The target was cystatin Pr15a, a protein from assassin bugs (Reduviidae). Its binding site combined a helix rich in charged residues with a more hydrophobic surface of strands and loops.

Target sequence: MFTVKLLAFMVVAVSLQHLAEATPKVCAGCPVEVDPNREDIKKSLAHVMAAKNSPDELVRIIKASTQVVNGIKYKVVFEVKNPSTNQVKICKTAYVSRPWEYEGYNVLEFGCKA

Starting binder, a nanobody: EVQLQESGGGLVQAGGSLRLSCAASGSSISDDTVGWYRQAPGKQREVVAVIFLGDYTDYVDSVKGRFTISRDNAKNTVYLQMNSLKPEDTAVYYCNVTRLGSGPKSEWGKGTLVTVSS

Predicted structure:
Amino acid sequence: MFTVKLLAFMVVAVSLQHLAEATPKVCAGCPVEVDPNREDIKKSLAHVMAAKNSPDELVRIIKASTQVVNGIKYKVVFEVKNPSTNQVKICKTAYVSRPWEYEGYNVLEFGCKA
Amino acid sequence: EVQLQESGGGLVQAGGSLRLSCAASGSSISDDTVGWYRQAPGKQREVVAVIFLGDYTDYVDSVKGRFTISRDNAKNTVYLQMNSLKPEDTAVYYCNVTRLGSGPKSEWGKGTLVTVSS
């Protein structure tokens, strides 16, 4: 009797924590995490890296999201390597496409950490 | 250079359906990001739907579940199937191709009018 009551309590407690932890964020036009291997992400990131005059080579895309808001907003986390020094860095960038307003991408952030 | 021709616009009652086509000529658009945009009177042009290389798609929230973008590479054409149309969908609809070749450059169609009566 005691062990059955304790197990039932533990199951309920875990279920409540799980539901609270899984509570979805409510937002209009939330970013959607996408397959980092998508070729469109690789191509758009290559243009952003070129526009920033990055000396680095792309190693891999770790994480990417897209968002349809006022335009198409991209957020990308990626690994690069400097071909001259072999230094590896993890980078983050955010950029927006608004083809009715401008060509290319408006780069909102671009930063790297060794 | 690519030229875009939209078609399929018109007058439709609320709850009805239309299918828009964006036929491309001059070069293939199979590797490009293609989107449908709309502009209501007095408003800025907005993204409606986009199809990426690999046929991944995304939509503005207000059309999710009602509109479907698709691509037929053999016909060099992108479609927008619009179901459950609302008066708020009334706008000129534009097709845009964003080419990523030697540099990002977009091309626009001339637009097709969609009017949804209540």

Residues are numbered sequentially along each chain, not by an antibody scheme. All structures and outcomes came from computed predictions, and none was measured.

At the start, the binder's framework covered target Val68, Pro99 and Trp100. Its CDR2 loop faced target Arg38, Glu39, Asp40 and Lys43, while CDR3 reached target His47 and the loop around Glu103. Mutations were always made in the binder, on the best design so far.

## Trial 1: p.Ser106Asp

Relative to the starting design, p.Ser106Asp in CDR3 was predicted to strongly disfavor complex formation. Ser106 had hydrogen-bonded to target Glu103 through both backbone and side chain, whereas the variant could not be placed reliably. Bringing two negative charges together probably caused repulsion.

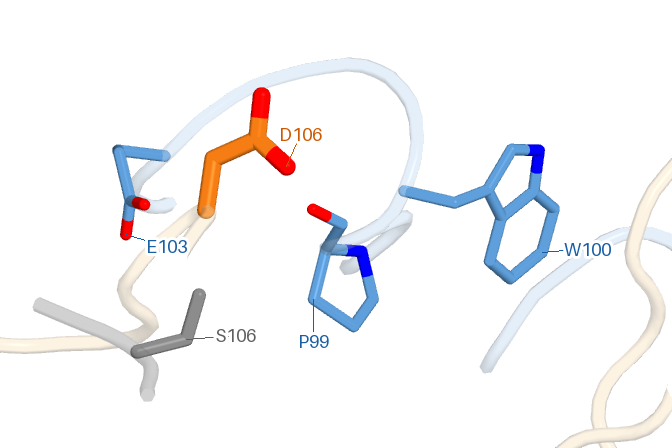
Binder p.Ser106Asp overlaid on the earlier pose, with the old side chain gray, the new one orange, and target Pro99, Trp100 and Glu103 blue. Here and below, any dashes link polar atoms that lie close in one sampled model; the text counts only contacts that most of the models share.

## Trial 2: p.Phe52Glu

For the CDR2 variant p.Phe52Glu, predicted binding strength shrank sharply. Phe52 had rested against target Arg38 and Asp40, and no dependable complex emerged without it. Glutamate might have paired with the arginine, but losing the ring and approaching the aspartate probably cost more.

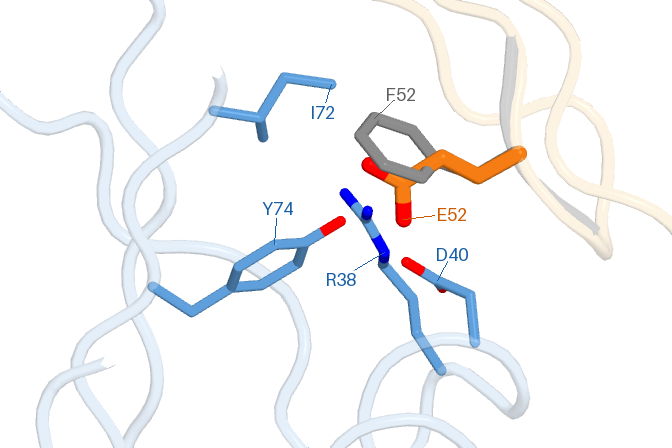
Binder p.Phe52Glu overlaid on the earlier pose, near target Arg38 and Asp40.

## Trial 3: p.Asp58Asn

The CDR2 mutation p.Asp58Asn amounted to a downgrade in predicted binding. Asp58 had lain against target Val68, and the variant's position was uncertain. That contact did not explain the loss, although the two side chains' similar shapes suggested that charge mattered.

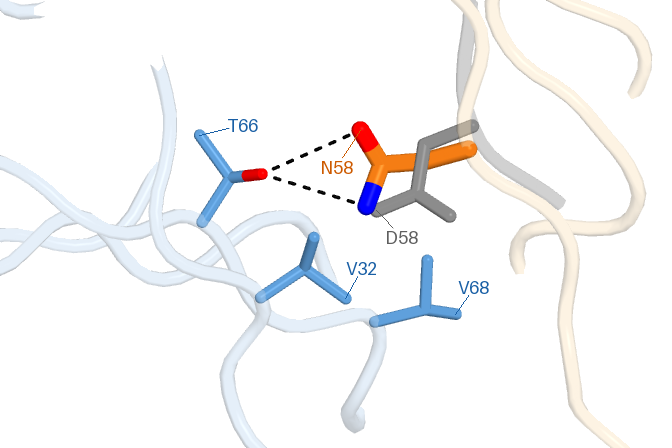
Binder p.Asp58Asn with target Val32, Thr66 and Val68.

## Trial 4: p.Ser106Asn

In the p.Ser106Asn variant, the modelled interaction was strengthened, and the mutation was carried forward. Asn106 kept serine's hydrogen bonds to target Glu103 and added packing against that residue and Pro99. A neutral amide apparently filled more space without the repulsion expected from aspartate.

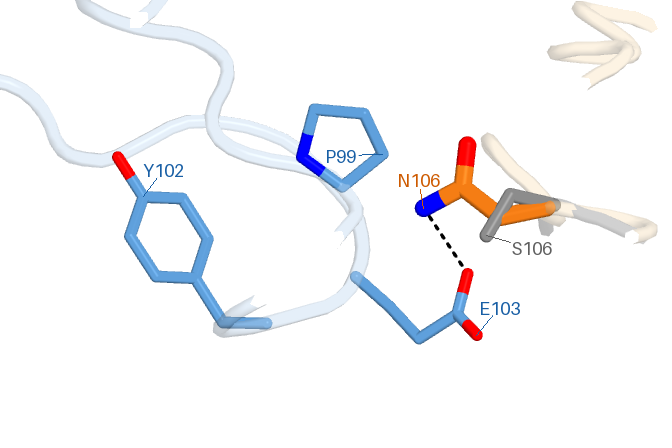
Binder p.Ser106Asn with target Pro99, Tyr102 and Glu103.

## Trial 5: p.Leu53Asp

Relative to the best design so far, p.Leu53Asp in CDR2 seemed to leave predicted complex formation unaffected and was not kept. Leucine's packing against target Glu39 and Lys43 gave way to a salt bridge with Lys43, plausibly an even exchange.

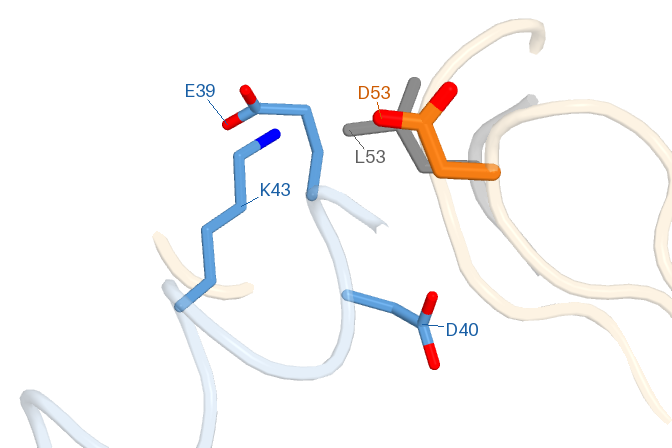
Binder p.Leu53Asp with target Glu39, Asp40 and Lys43.

## Trial 6: p.Asn106Trp

For the p.Asn106Trp variant, computed binding strength shrank, so Asn106 stayed. Asparagine had engaged target Pro99 and Glu103, but tryptophan made no lasting contact. Binder Pro104 also lost its packing against target Gly104 and Tyr105, suggesting that the bulky ring disturbed the neighboring stretch of CDR3.

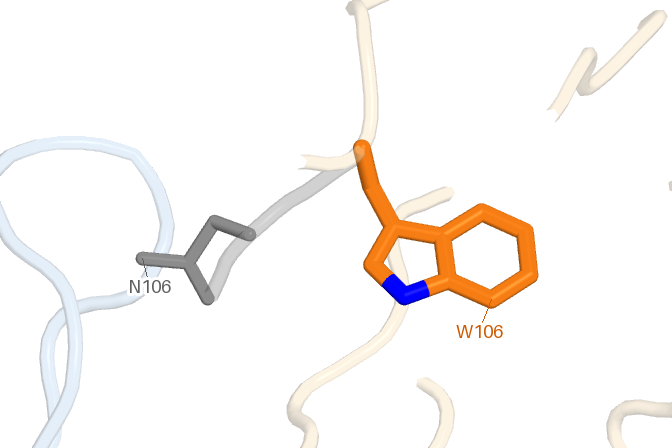
Binder p.Asn106Trp, with the old binder overlaid on the new pose and no target residue near enough to draw.

## Trial 7: p.Leu53Thr

The mutation p.Leu53Thr was roughly neutral for predicted binding and was set aside. Instead of lying against target Glu39 and Lys43, threonine hydrogen-bonded to the backbone and side chain of Asp40. Binder Asn106 also stopped packing against target Glu103, so gains and losses may have cancelled.

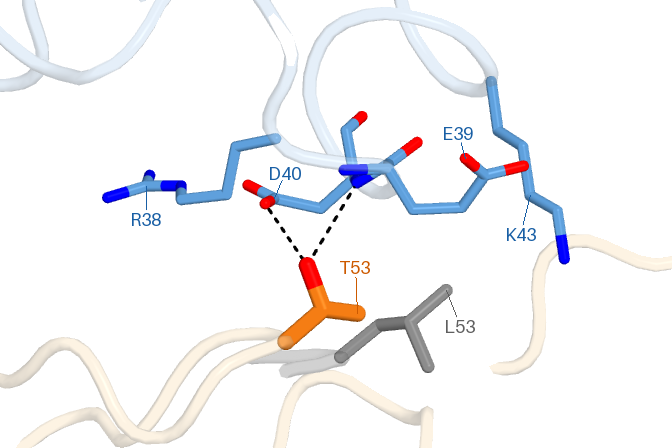
Binder p.Leu53Thr with target Arg38, Glu39, Asp40 and Lys43.

## Trial 8: p.Phe52His and p.Thr98Ile

With p.Phe52His in CDR2 and p.Thr98Ile in CDR3, the predicted interaction was greatly strengthened, and both were carried forward. His52 still lay against target Asp40 and now hydrogen-bonded to it and to Arg38, which phenylalanine's ring could not do. Ile98 only grazed target Ser97, while Thr98 had made no consistent contact.

Nearby, binder Asp58 exchanged target Val68 for Thr66 and formed a salt bridge with Arg38. This polar network offered a plausible explanation, but because the mutations arrived together, neither could be credited alone.

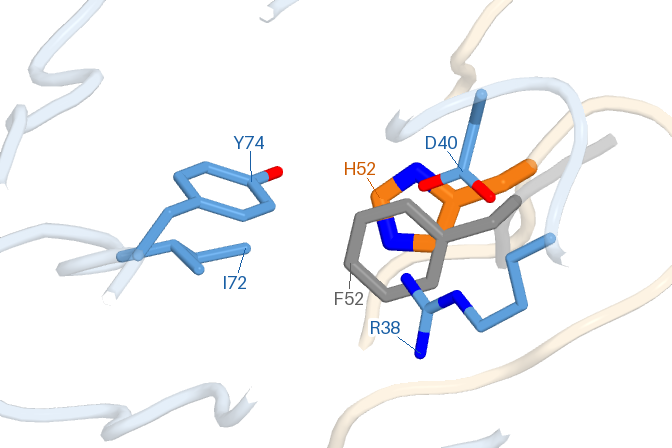
Binder p.Phe52His with target Arg38, Asp40, Ile72 and Tyr74.

## Trial 9: p.Asp58Tyr

Compared with the best design so far, p.Asp58Tyr was predicted to heavily disfavor complex formation. Asp58 had supplied the salt bridge to target Arg38 and a hydrogen bond to Thr66, and the variant found no convincing placement. Tyrosine lacked the charge and may also have been too large.

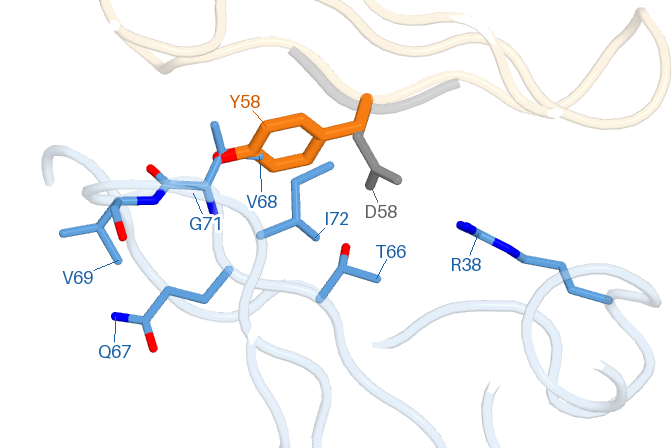
Binder p.Asp58Tyr overlaid on the earlier pose, near target Arg38, Thr66, Val68 and Ile72.

## Trial 10: p.Pro104Phe

For the CDR3 variant p.Pro104Phe, expected binding strength persisted at about the same level, and proline stayed. Proline had touched target His47, Gly104 and Tyr105, whereas phenylalanine touched Glu103 and Gly104. Among other shifts, binder Leu100 gained packing against target His47 and Tyr105, but binder His52 lost its hydrogen bonds, perhaps offsetting the benefit.

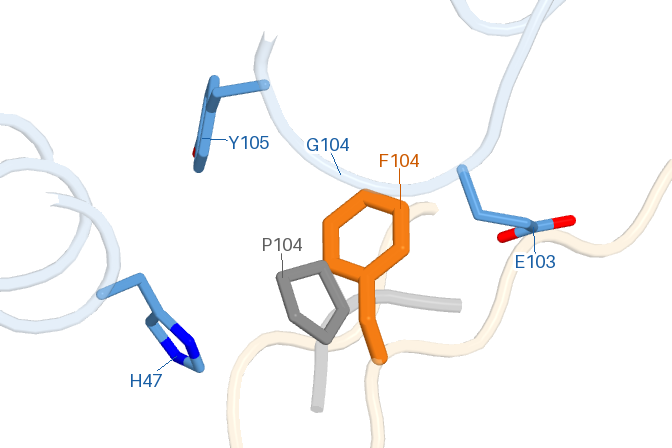
Binder p.Pro104Phe with target His47, Glu103, Gly104 and Tyr105.

## Trial 11: p.Val50Trp and p.Tyr59Val

Together, p.Val50Trp and p.Tyr59Val in CDR2 were a severe downgrade to predicted binding. Val50 had sat against target Ile72, while Tyr59 had only brushed target Val68. The variant had no trustworthy arrangement. Crowding by tryptophan was a reasonable suspect, though the two effects were not separated.

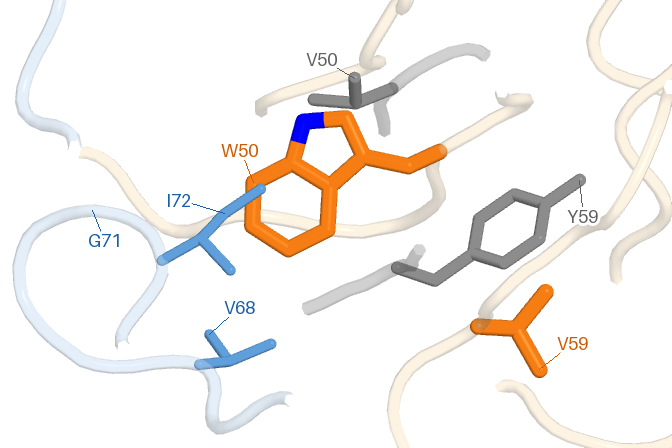
Binder p.Val50Trp and p.Tyr59Val with target Val68, Gly71 and Ile72.

## Trial 12: p.Asp58Gln

In the p.Asp58Gln variant, the computed interaction was greatly weakened. Glutamine kept the hydrogen bond and packing with target Thr66 and even reached Ile72. However, target Arg38 lost both the salt bridge and its hydrogen bond with binder His52. A neutral polar group apparently could not replace the charge supporting this network.

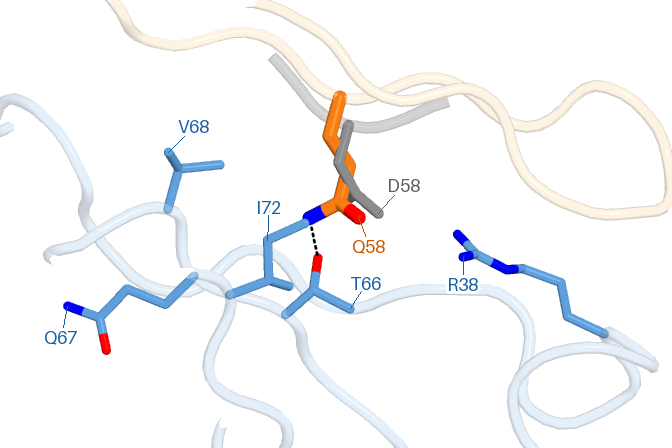
Binder p.Asp58Gln with target Arg38, Thr66 and Ile72.

## Trial 13: p.Tyr56Pro and p.Asp58Gln

Against the best design so far, the CDR2 pair p.Tyr56Pro and p.Asp58Gln seemed to strongly disfavor the modelled complex. Tyr56 had hydrogen-bonded to target Asp35 and leaned on Arg38, the partner of binder Asp58. The variant's placement was unresolved. Since p.Asp58Gln alone had already been very costly, proline's share remained unknown.

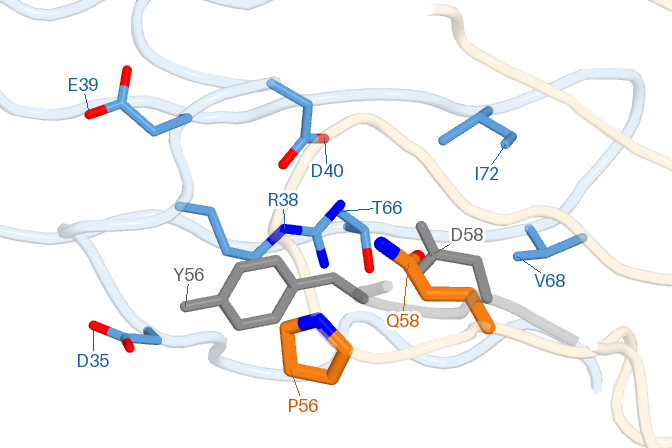
Binder p.Tyr56Pro and p.Asp58Gln overlaid on the earlier pose, near target Asp35, Arg38 and Thr66.

## Trial 14: p.His52Leu

For the p.His52Leu variant, predicted binding strength fell steeply. No reliable complex was obtained, and leucine's side chain had no way to reproduce histidine's hydrogen bonds to target Arg38 and Asp40. Hydrophobic bulk alone appeared insufficient beside this charged pair.

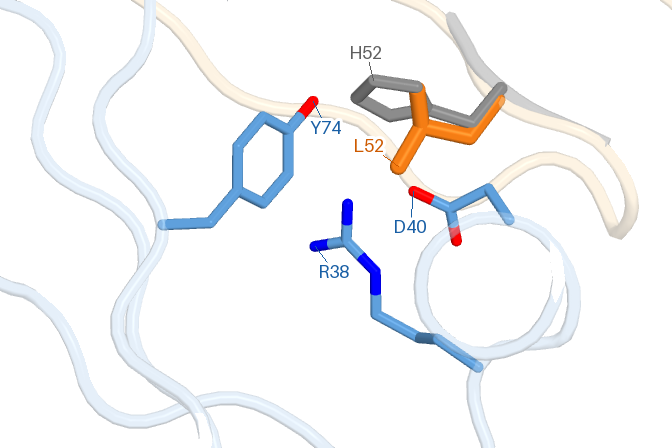
Binder p.His52Leu overlaid on the earlier pose, near target Arg38, Asp40 and Tyr74.

## Trial 15: p.Tyr56Glu and p.Ile98Asp

Combining p.Tyr56Glu with p.Ile98Asp brought a large downgrade in expected binding. Tyr56 had engaged target Asp35 and Arg38, and Ile98 had skimmed target Ser97, but the variant's contacts could not be established. Glutamate may have repelled target Asp35, or aspartate may have been costly to bury.

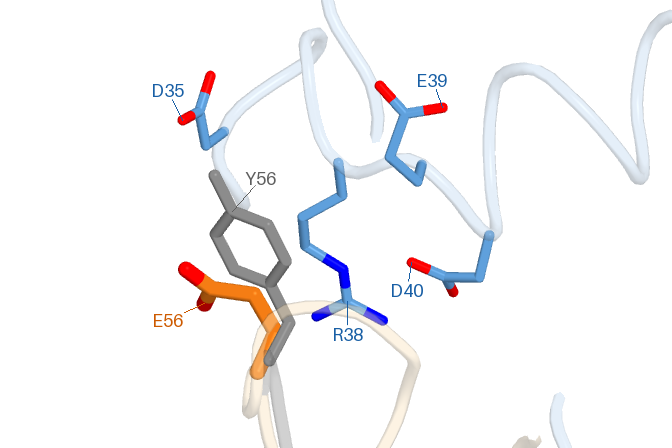
Binder p.Tyr56Glu with target Asp35, Arg38, Glu39 and Asp40.

## Trial 16: p.His52Asp and p.Leu53Gly

With p.His52Asp and p.Leu53Gly, the predicted interaction was severely weakened. The pair removed the ring bonded to target Arg38 and Asp40 and the side chain touching target Glu39 and Lys43, leaving no well-defined complex. Repulsion from Asp40 would fit the earlier p.Phe52Glu result, although glycine could also have loosened CDR2.

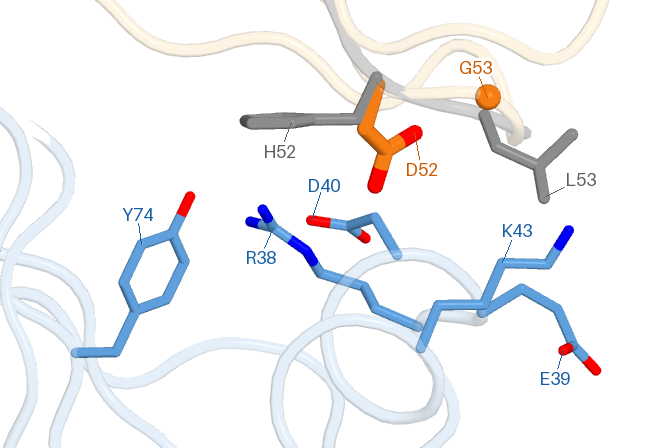
Binder p.His52Asp and p.Leu53Gly overlaid on the earlier pose, near target Arg38, Glu39, Asp40 and Lys43.

## Trial 17: p.Tyr59Phe

Relative to the best design so far, p.Tyr59Phe left predicted complex formation essentially unaffected and was not adopted. Both rings made only marginal contact with target Val68, so the hydroxyl probably contributed little.

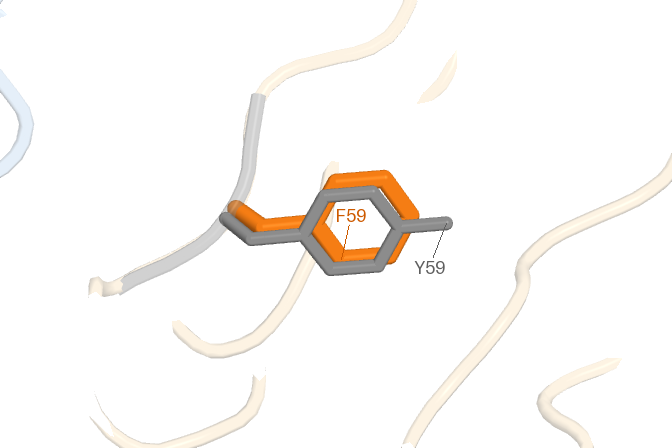
Binder p.Tyr59Phe, with no target residue close enough to draw.

## Trial 18: p.Asp58Gly

For the p.Asp58Gly variant, modelled binding strength shrank drastically. Glycine left no side chain to engage target Arg38 or Thr66, and the binder could not be positioned with confidence. Like the other replacements here, it pointed to a need for the carboxylate.

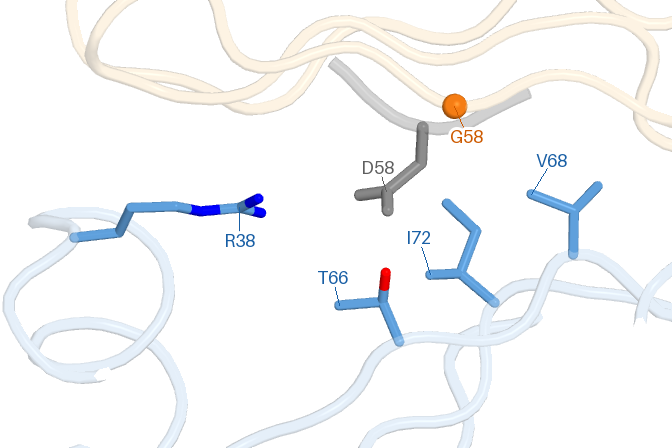
Binder p.Asp58Gly with target Arg38, Thr66, Val68 and Ile72.

## Trial 19: p.Pro104Tyr

The mutation p.Pro104Tyr was an upgrade to predicted binding and was kept. Tyrosine retained proline's contacts with target Gly104 and Tyr105 and exchanged His47 for Glu103. Binder Leu100 gained a backbone hydrogen bond to target Lys43 and packing against Ser44. In return, binder Leu53 left target Lys43, and binder Asn106 lost its packing against target Pro99 and its backbone bond to Glu103.

CDR3 seemed to have settled more favorably overall. Phenylalanine's neutral result implicated the hydroxyl, although no hydrogen bond from it to the target explained the difference.

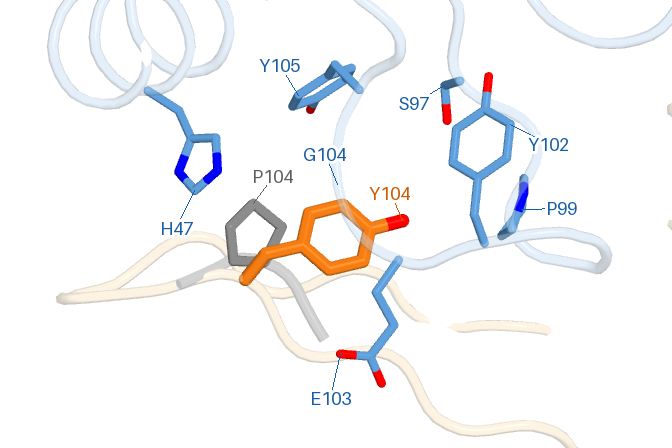
Binder p.Pro104Tyr with target His47, Glu103, Gly104 and Tyr105.

## The resulting design

The best design overall carried p.Phe52His, p.Thr98Ile, p.Pro104Tyr and p.Ser106Asn. It was predicted to bind far better than the start, with a confidently modelled interface.

Final sequence: EVQLQESGGGLVQAGGSLRLSCAASGSSISDDTVGWYRQAPGKQREVVAVIHLGDYTDYVDSVKGRFTISRDNAKNTVYLQMNSLKPEDTAVYYCNVIRLGSGYKNEWGKGTLVTVSS

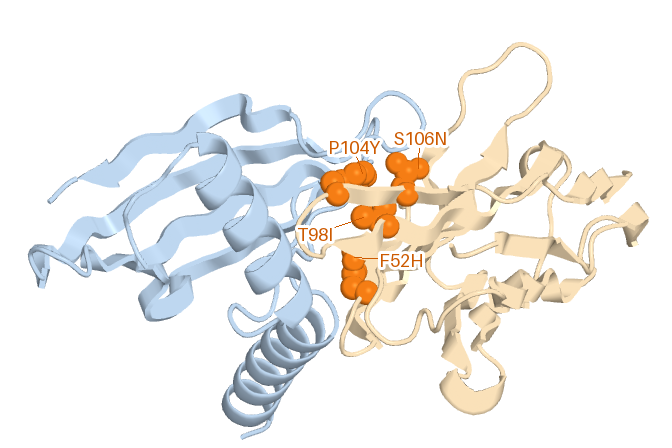
The whole final complex, with the target pale blue, the binder pale orange, and side chains that differ from the start as orange spheres.

## What the predictions favored

In CDR2, the predictions favored a polar network around target Arg38 and Asp40. Binder position 58 called for aspartate, since every neutral replacement fared worse. Position 52 suited a ring, with hydrogen-bonding histidine in the best design, although its gain was never separated from that of Ile98.

In CDR3, they favored a modest, neutral hydrogen-bonding side chain at 106, preferably asparagine, facing target Glu103, and tyrosine at 104 against the same target loop. Binder positions 53 and 59 tolerated the single mutations tried. Binder framework residues Tyr37, Arg45, Val47 and Trp108 covered the target's Pro99 and Trp100 patch in both the starting and final designs, but were never varied.

The predictions argued against acidic side chains at binder positions 52 and 106, where target carboxylates lay nearby, as well as leucine at 52 and tryptophan at 106. Tryptophan at 50, aspartate at 98 and replacing Tyr56 also looked risky, though that evidence came only from paired mutations.